Designing an antibody Fv against SdhE

A protein surface that mixes arginine and lysine with tyrosine and histidine poses a double problem: a binder must accommodate charges that are comfortable in water while fitting around rigid, partly polar rings. The target here, the FAD assembly factor SdhE from Alphaproteobacteria, presented such a site on its helices and adjoining loops. All structures were predicted, and every binding outcome was computed from them rather than measured.

Target sequence: MQHSLETRKKRLRYRTNHTGIRETDVLMGGFVAEYGDSLDGEAIGALEDLLEGAHDPEILDWITGRHSIPERFRTSTMERIVKFVRERHSY

Starting Fv: VH: QVQLQQPGAELVMPGASVKLSCKASGYTFISSIMHWVKQRPGEGLEWIGEIDPEDGNTNDNQKFKGKATLTVDKSSSTAYMQLSSLTSEDSAVYYCARLDLEGPEPTAMDYWGQGTSVTVSS VL: DIQMTQSPSSLSASLGGKVTITCKASQDIESHLAWYQHKPGKGPRLLIHYASTLHPGIPSRFSGSGSGRDYSFSISNLEPVDIATYYCLQFLSMFTFGAGTKLELK

Co-folded model of the target and the binder:
């Protein structure tokens, strides 16, 4: 069964706040809290793919700039997350 | 009506493994997160971990890393927890509980199974 | 890791009376706190979520309050059916139960 866009946003808010690493929760959860109402289907899909396809220590390393982002996750949404982290947090 | 069905009891040998089941009905299985909770006799509730049935993603209490493994079978709407290398410390009642994601706000676990009593023989 | 300190560990109160149980978190949990009732042989029952919101179907004699690190739970007009163990649960970061409070009626 496919979920509505609103259901997918609710699920995404939960998942980005329950990544298993508090620092990742603050950064990813913060991004979704800031932009969640304006996320379109493409952005939601990119976030879903990221959370399903990567492990939390890797995500933290990518969004804080410690490691380069793999090609498969190099989306416009990821660029927005990196910018959010850089502008709103000390990284 | 939401139901989480668990077997009532399991008797197991030290050093063995046991796989506990939690069959969900009355709601869309993949629209909620499944949690597992331990209670030793005379003690309080202790969170073990959670699993997202949509993709199998888990988050576990570090205390139970290596002890408990969470899985789901979407086709039967059943969640599983495997406990390995059993000792007397694992003798407890184990509950499954769902956390619904469809509500307007995230809630705590709202529906619980009746628990499975695991006894590790001495 | 967020620790929860629940007080008291047990209490006795008279039928028709009022009791208050507290939980203190090791850090600000932003009202991400639930209260559960647990009776032997049954699964726990959600009473209060988000510190003060009464779960549907729960009598209004149950209440919760608090913010930050400090939370309280009260039962008014105690009935025999309230004999149980009560737990708080923080759900801001992972999930941590308080140690529980056994309630007995005199």

Numbering runs sequentially along each chain. Binder residues are marked heavy-chain or light-chain, and all others belong to the target.

The first step made heavy-chain P53A/N57E in the starting Fv, the initial working design. The proline had no consistent target contact, while the asparagine lay against Arg15. The pair rendered the binder far less potent in prediction, and no reliable bound arrangement emerged. Glutamate near arginine looks reasonable, so losing the proline's restraint on CDR-H2 may have mattered, but the two effects could not be separated.

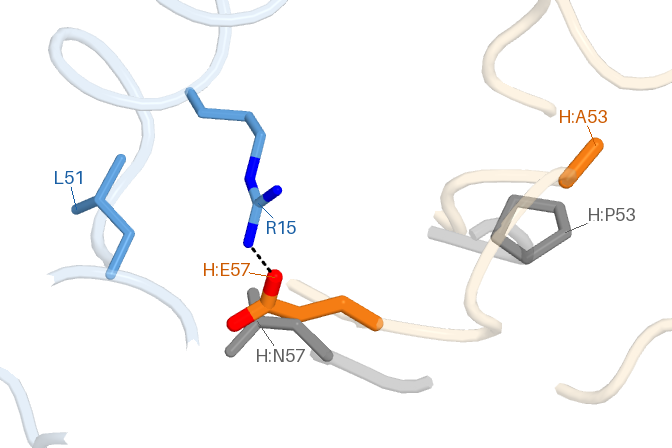
Heavy-chain P53A/N57E beside target Arg15 and Leu51, with old side chains gray, new ones orange and target residues blue. Here and below, any dashes link polar atoms that lie close in one sampled model; the text follows the consensus of the predictions, so the two can differ.

Heavy-chain I30T/E102D replaced an isoleucine whose backbone hydrogen-bonded to Arg11 and a glutamate that grazed His3, Thr7 and Lys10. Predicted binding was preserved, and the pair was not adopted. The threonine only brushed His3, while the aspartate made a backbone hydrogen bond to Lys10, perhaps offsetting the lost one.

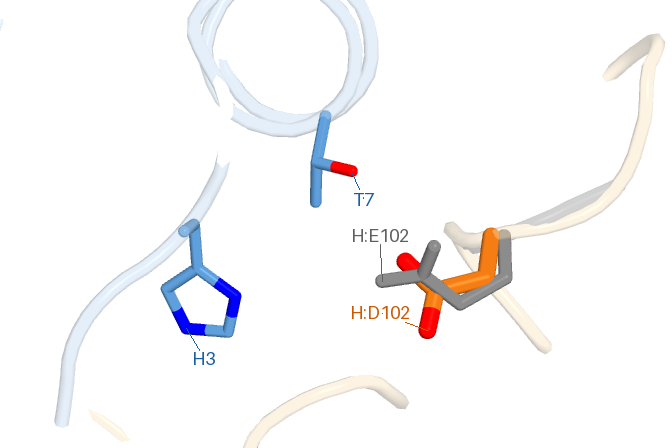
Heavy-chain E102D with target His3 and Thr7.

In CDR-H3, heavy-chain L99F/G103W changed a leucine resting on Tyr14 and a glycine whose backbone bonded to Lys10. The computed call was a large loss, with no dependable complex. Two bulky rings may have crowded the interface or reshaped the loop.

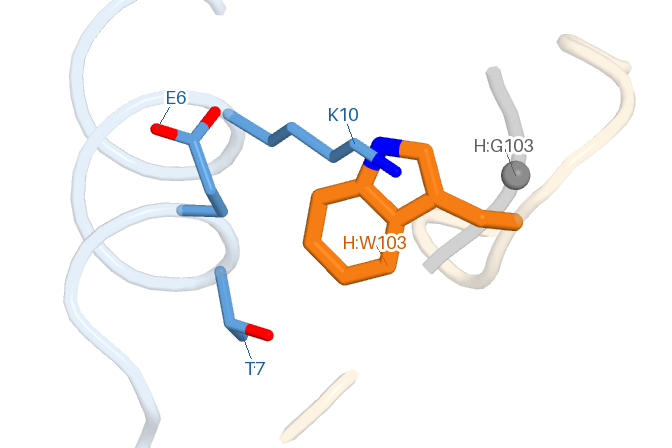
Heavy-chain G103W, overlaid on the earlier pose, with target Glu6, Thr7 and Lys10.

Heavy-chain D55K/E102I altered the lightly engaged glutamate again, along with an aspartate that formed a salt bridge with Arg15 but sat near the target's Glu52. With this pair included, the binder was expected to fall far below the working design. It could not be placed with confidence. Lysine might suit Glu52, but it probably traded attraction to Arg15 for repulsion.

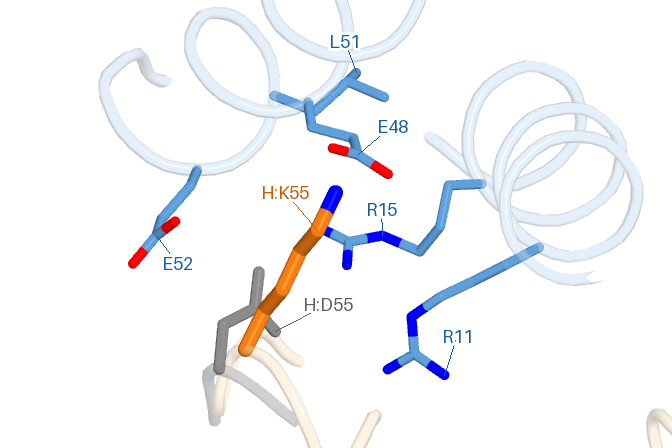
Heavy-chain D55K, overlaid on the earlier pose, with target Arg11, Arg15, Glu48, Leu51 and Glu52.

The next step joined heavy-chain E102Q, at that same glutamate, to light-chain L92F, where leucine leaned on Arg22. Together they greatly weakened modelled binding. No trustworthy contacts remained to show whether the lost charge or the added bulk was responsible.

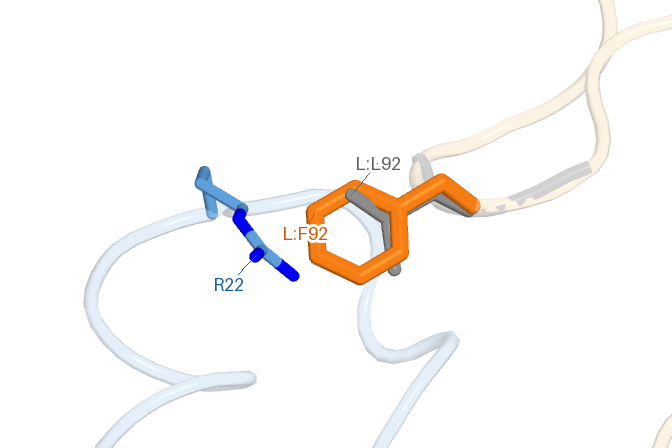
Light-chain L92F, overlaid on the earlier pose, with target Arg22.

Heavy-chain I33V/L101G changed two neighbors of Tyr14, of which the leucine also touched Arg11. The pair appeared highly detrimental to predicted binding, and the Fv found no settled position. Both substitutions removed nonpolar surface, plausibly uncovering the tyrosine ring, and glycine may also have loosened CDR-H3.

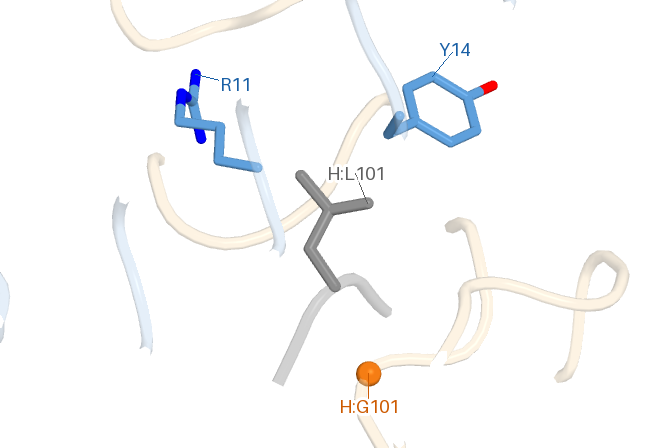
Heavy-chain L101G, overlaid on the earlier pose, with target Arg11 and Tyr14.

Heavy-chain E54D/E102T replaced one glutamate lying along Arg11 and another skimming His3, Thr7 and Lys10. This made the binder less potent in the model. The aspartate hydrogen-bonded to His3, heavy-chain Ile30 also met His3, and the threonine's backbone bonded to Lys10. These additions apparently did not repay leaving Arg11 and removing a negative charge near Lys10.

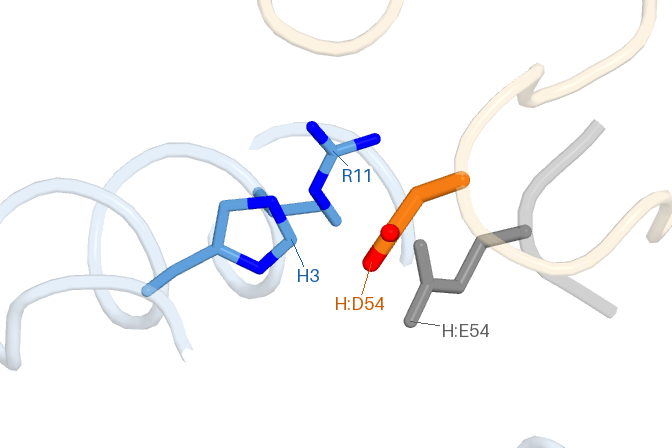
Heavy-chain E54D with target His3 and Arg11.

Heavy-chain L99F/G103F returned to the leucine on Tyr14 and the glycine bonded to Lys10. Computed binding was severely impaired, with no credible docking. Bulk was again a likely cause, although both aromatic pairs shared heavy-chain L99F, so the glycine's replacement could not be blamed independently.

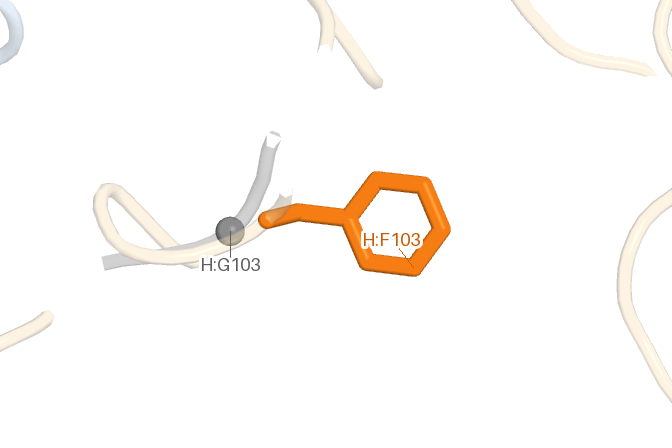
Heavy-chain G103F, with no target residue near enough to draw.

Heavy-chain I30N/D52Q changed the isoleucine whose backbone held Arg11 and an aspartate salt-bridged to both Arg11 and Arg15. The predicted call was a loss. Both new residues made only glancing contacts, and heavy-chain Gly103 lost its bond to Lys10. A neutral amide presumably could not replace a carboxylate shared by two arginines.

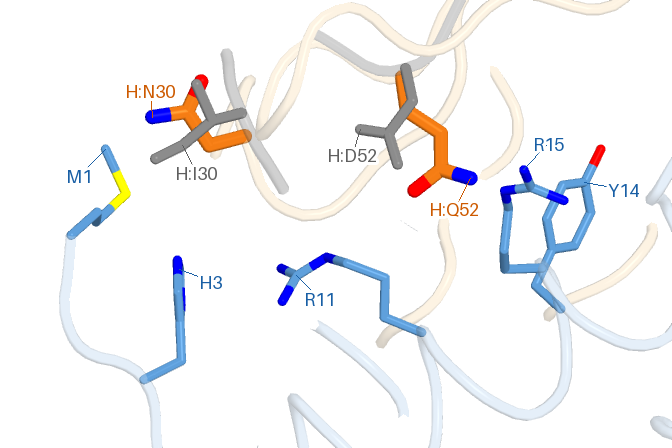
Heavy-chain I30N/D52Q with target Met1, His3, Arg11, Tyr14 and Arg15.

Light-chain F91Y/L92K replaced a phenylalanine just reaching His18 and the leucine against Arg22. With both present, the binder was expected to underperform the working design. The tyrosine still only grazed His18, and the lysine left Arg22 to brush Asn17, although light-chain Gln27 gained a hydrogen bond to Arg22. Repulsion between lysine and arginine would explain the shift.

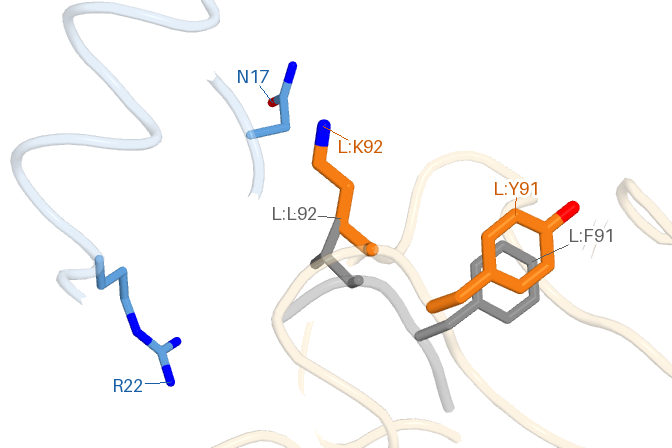
Light-chain F91Y/L92K with target Asn17 and Arg22.

Heavy-chain L99I came with light-chain S31G. The leucine sat against Tyr14, and the serine had no lasting contact. The pair strengthened predicted binding and entered the working design. Isoleucine kept the packing, and heavy-chain His35 gained a hydrogen bond to Tyr14, while heavy-chain Gly103 released Lys10. Branching closer to the backbone may have seated the tyrosine better, though an indirect contribution from the new glycine remained possible.

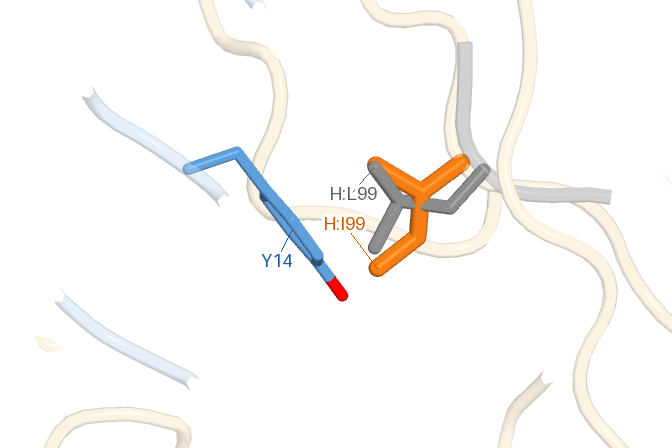
Heavy-chain L99I with target Tyr14.

On this background, heavy-chain E50D/E54Y replaced two glutamates. The first touched and hydrogen-bonded to Tyr14, and the second lay against Arg11, now with a salt bridge. The pair appeared inconsequential for modelled binding and was not kept. Aspartate retained the hydrogen bond, but neither it nor heavy-chain Ile99 packed against Tyr14. The new tyrosine covered His3 and Arg11, heavy-chain Asn57 bonded to Arg15, and heavy-chain Glu102 formed a salt bridge with Lys10. Gains and losses may have cancelled.

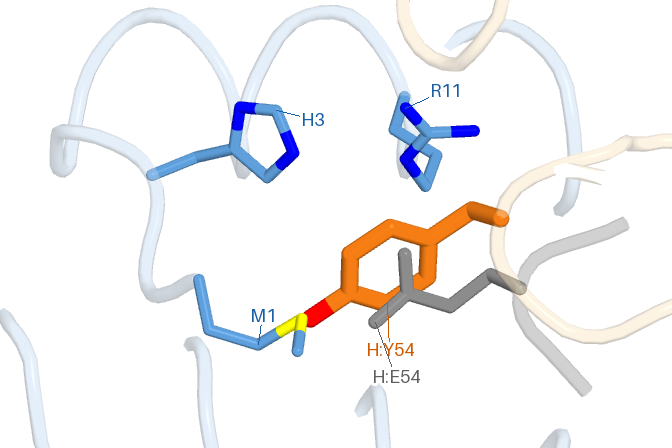
Heavy-chain E54Y with target Met1, His3 and Arg11.

Heavy-chain I33W and light-chain F91D changed an isoleucine flanking Tyr14 and the phenylalanine grazing His18. They rendered the binder much less potent in prediction, leaving its placement uncertain. Tryptophan may have been too large beside Tyr14, or the new charge may have disturbed CDR-L3.

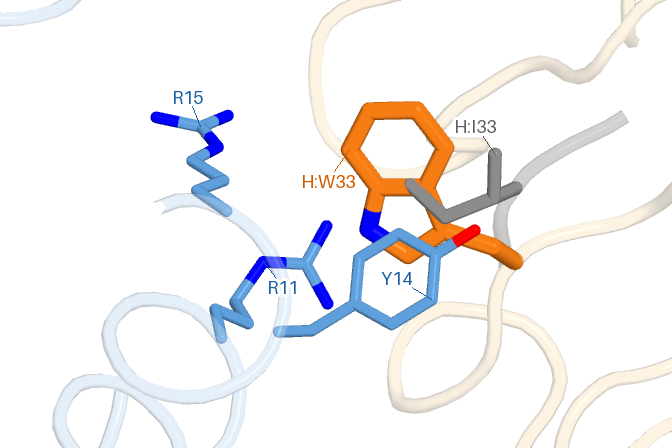
Heavy-chain I33W with target Arg11, Tyr14 and Arg15.

Heavy-chain E54Y then recurred with light-chain S93D, replacing the glutamate paired with Arg11 and a serine that scarcely reached Arg22. Predicted binding was improved, and both were carried forward. The tyrosine again lay across His3 and Arg11, and heavy-chain Glu102 again paired with Lys10. The aspartate settled against Arg22, despite the like charge of nearby Asp25. A broad ring and an acid near arginine could each have helped, this time with the packing around Tyr14 intact.

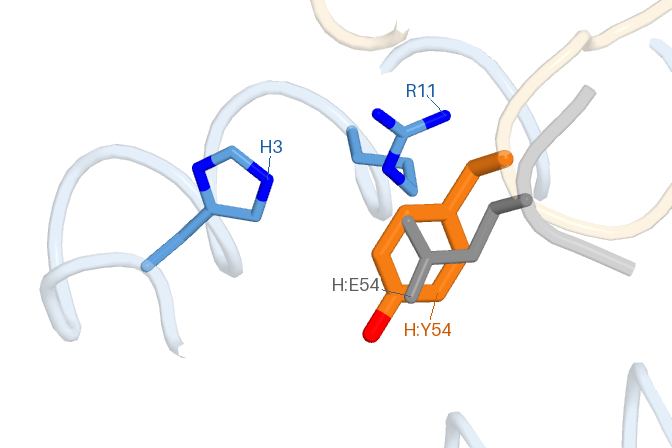
Heavy-chain E54Y with target His3 and Arg11.

Heavy-chain E50D and light-chain L92N altered the glutamate holding Tyr14 and the leucine on Arg22. The computed call was a large loss against the updated working design. Aspartate kept the Tyr14 hydrogen bond, asparagine made a backbone bond to Arg22, and heavy-chain Asn59 met His18. However, both substituted positions lost their packing, as did heavy-chain Ile99. Tyr14 had now lost the same contacts twice with the shorter acid, suggesting that length mattered as well as charge.

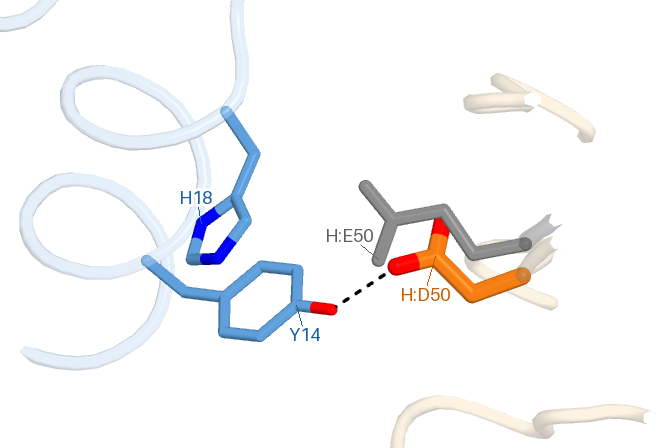
Heavy-chain E50D with target Tyr14 and His18.

Heavy-chain I33W/E50Q changed the isoleucine beside Tyr14 and the glutamate bonded to it. Carrying both, the binder was expected to trail the working design by a wide margin. No convincing complex formed, as with the earlier tryptophan here, which fitted crowding, though neutralizing the glutamate may also have hurt.

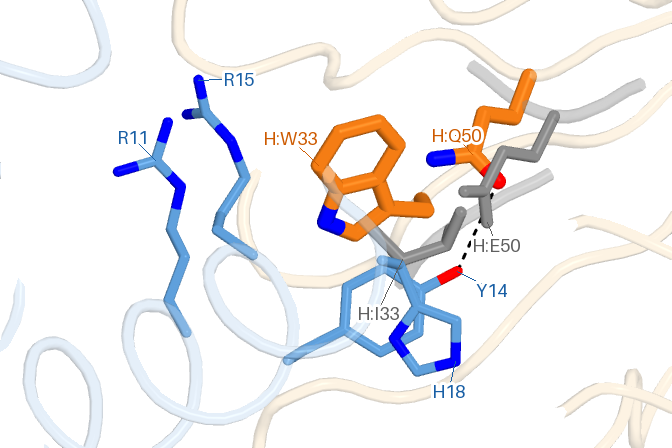
Heavy-chain I33W/E50Q with target Arg11, Tyr14, Arg15 and His18.

Heavy-chain N57W/E102Y replaced the asparagine against Arg15 and the glutamate that now hydrogen-bonded to Thr7 and paired with Lys10. The substitutions weakened predicted binding. Tryptophan reached Arg15 and His18, and tyrosine rested on Thr7 and Lys10, but this packing probably did not compensate for the lost polar bonds.

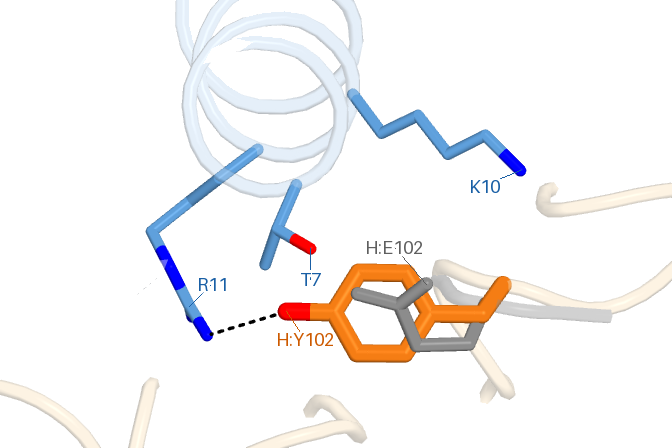
Heavy-chain E102Y with target Thr7, Lys10 and Arg11.

The best design overall carried heavy-chain E54Y/L99I and light-chain S31G/S93D. It had a confidently modelled interface and was predicted to bind far better than the starting Fv.

Final Fv: VH: QVQLQQPGAELVMPGASVKLSCKASGYTFISSIMHWVKQRPGEGLEWIGEIDPYDGNTNDNQKFKGKATLTVDKSSSTAYMQLSSLTSEDSAVYYCARIDLEGPEPTAMDYWGQGTSVTVSS VL: DIQMTQSPSSLSASLGGKVTITCKASQDIEGHLAWYQHKPGKGPRLLIHYASTLHPGIPSRFSGSGSGRDYSFSISNLEPVDIATYYCLQFLDMFTFGAGTKLELK

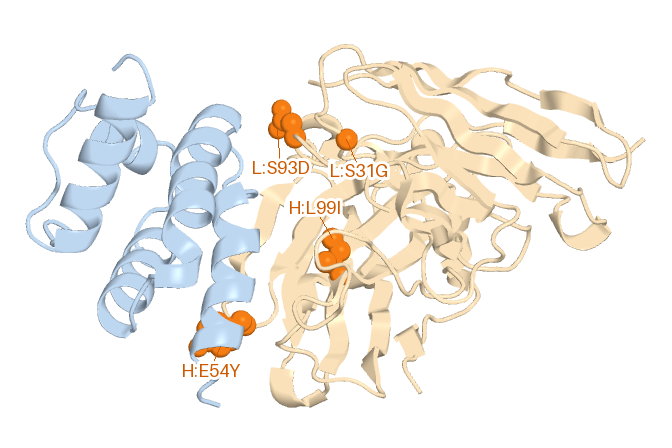
The final complex, with the target pale blue, the binder pale orange and side chains that differ from the start as orange spheres.

The predictions favored a close fit around Tyr14, with aliphatic packing from heavy-chain Ile33, Ile99 and Leu101 and hydrogen bonds from heavy-chain His35 and Glu50. They favored acids facing the basic residues: heavy-chain Asp52 at Arg11 and Arg15, heavy-chain Asp55 at Arg15, heavy-chain Glu102 at Lys10 and light-chain Asp93 at Arg22. Heavy-chain Tyr54 over His3 and Arg11, light-chain Leu92 on Arg22 and light-chain Phe95 on His18 supplied further packing. Because substitutions came in pairs, individual preferences remained inferences, but the predictions argued against enlarging or trimming the side chains around Tyr14, putting aromatic rings into CDR-H3, neutralizing or reversing the acids at Arg15 and Lys10, and replacing the leucine beside Arg22.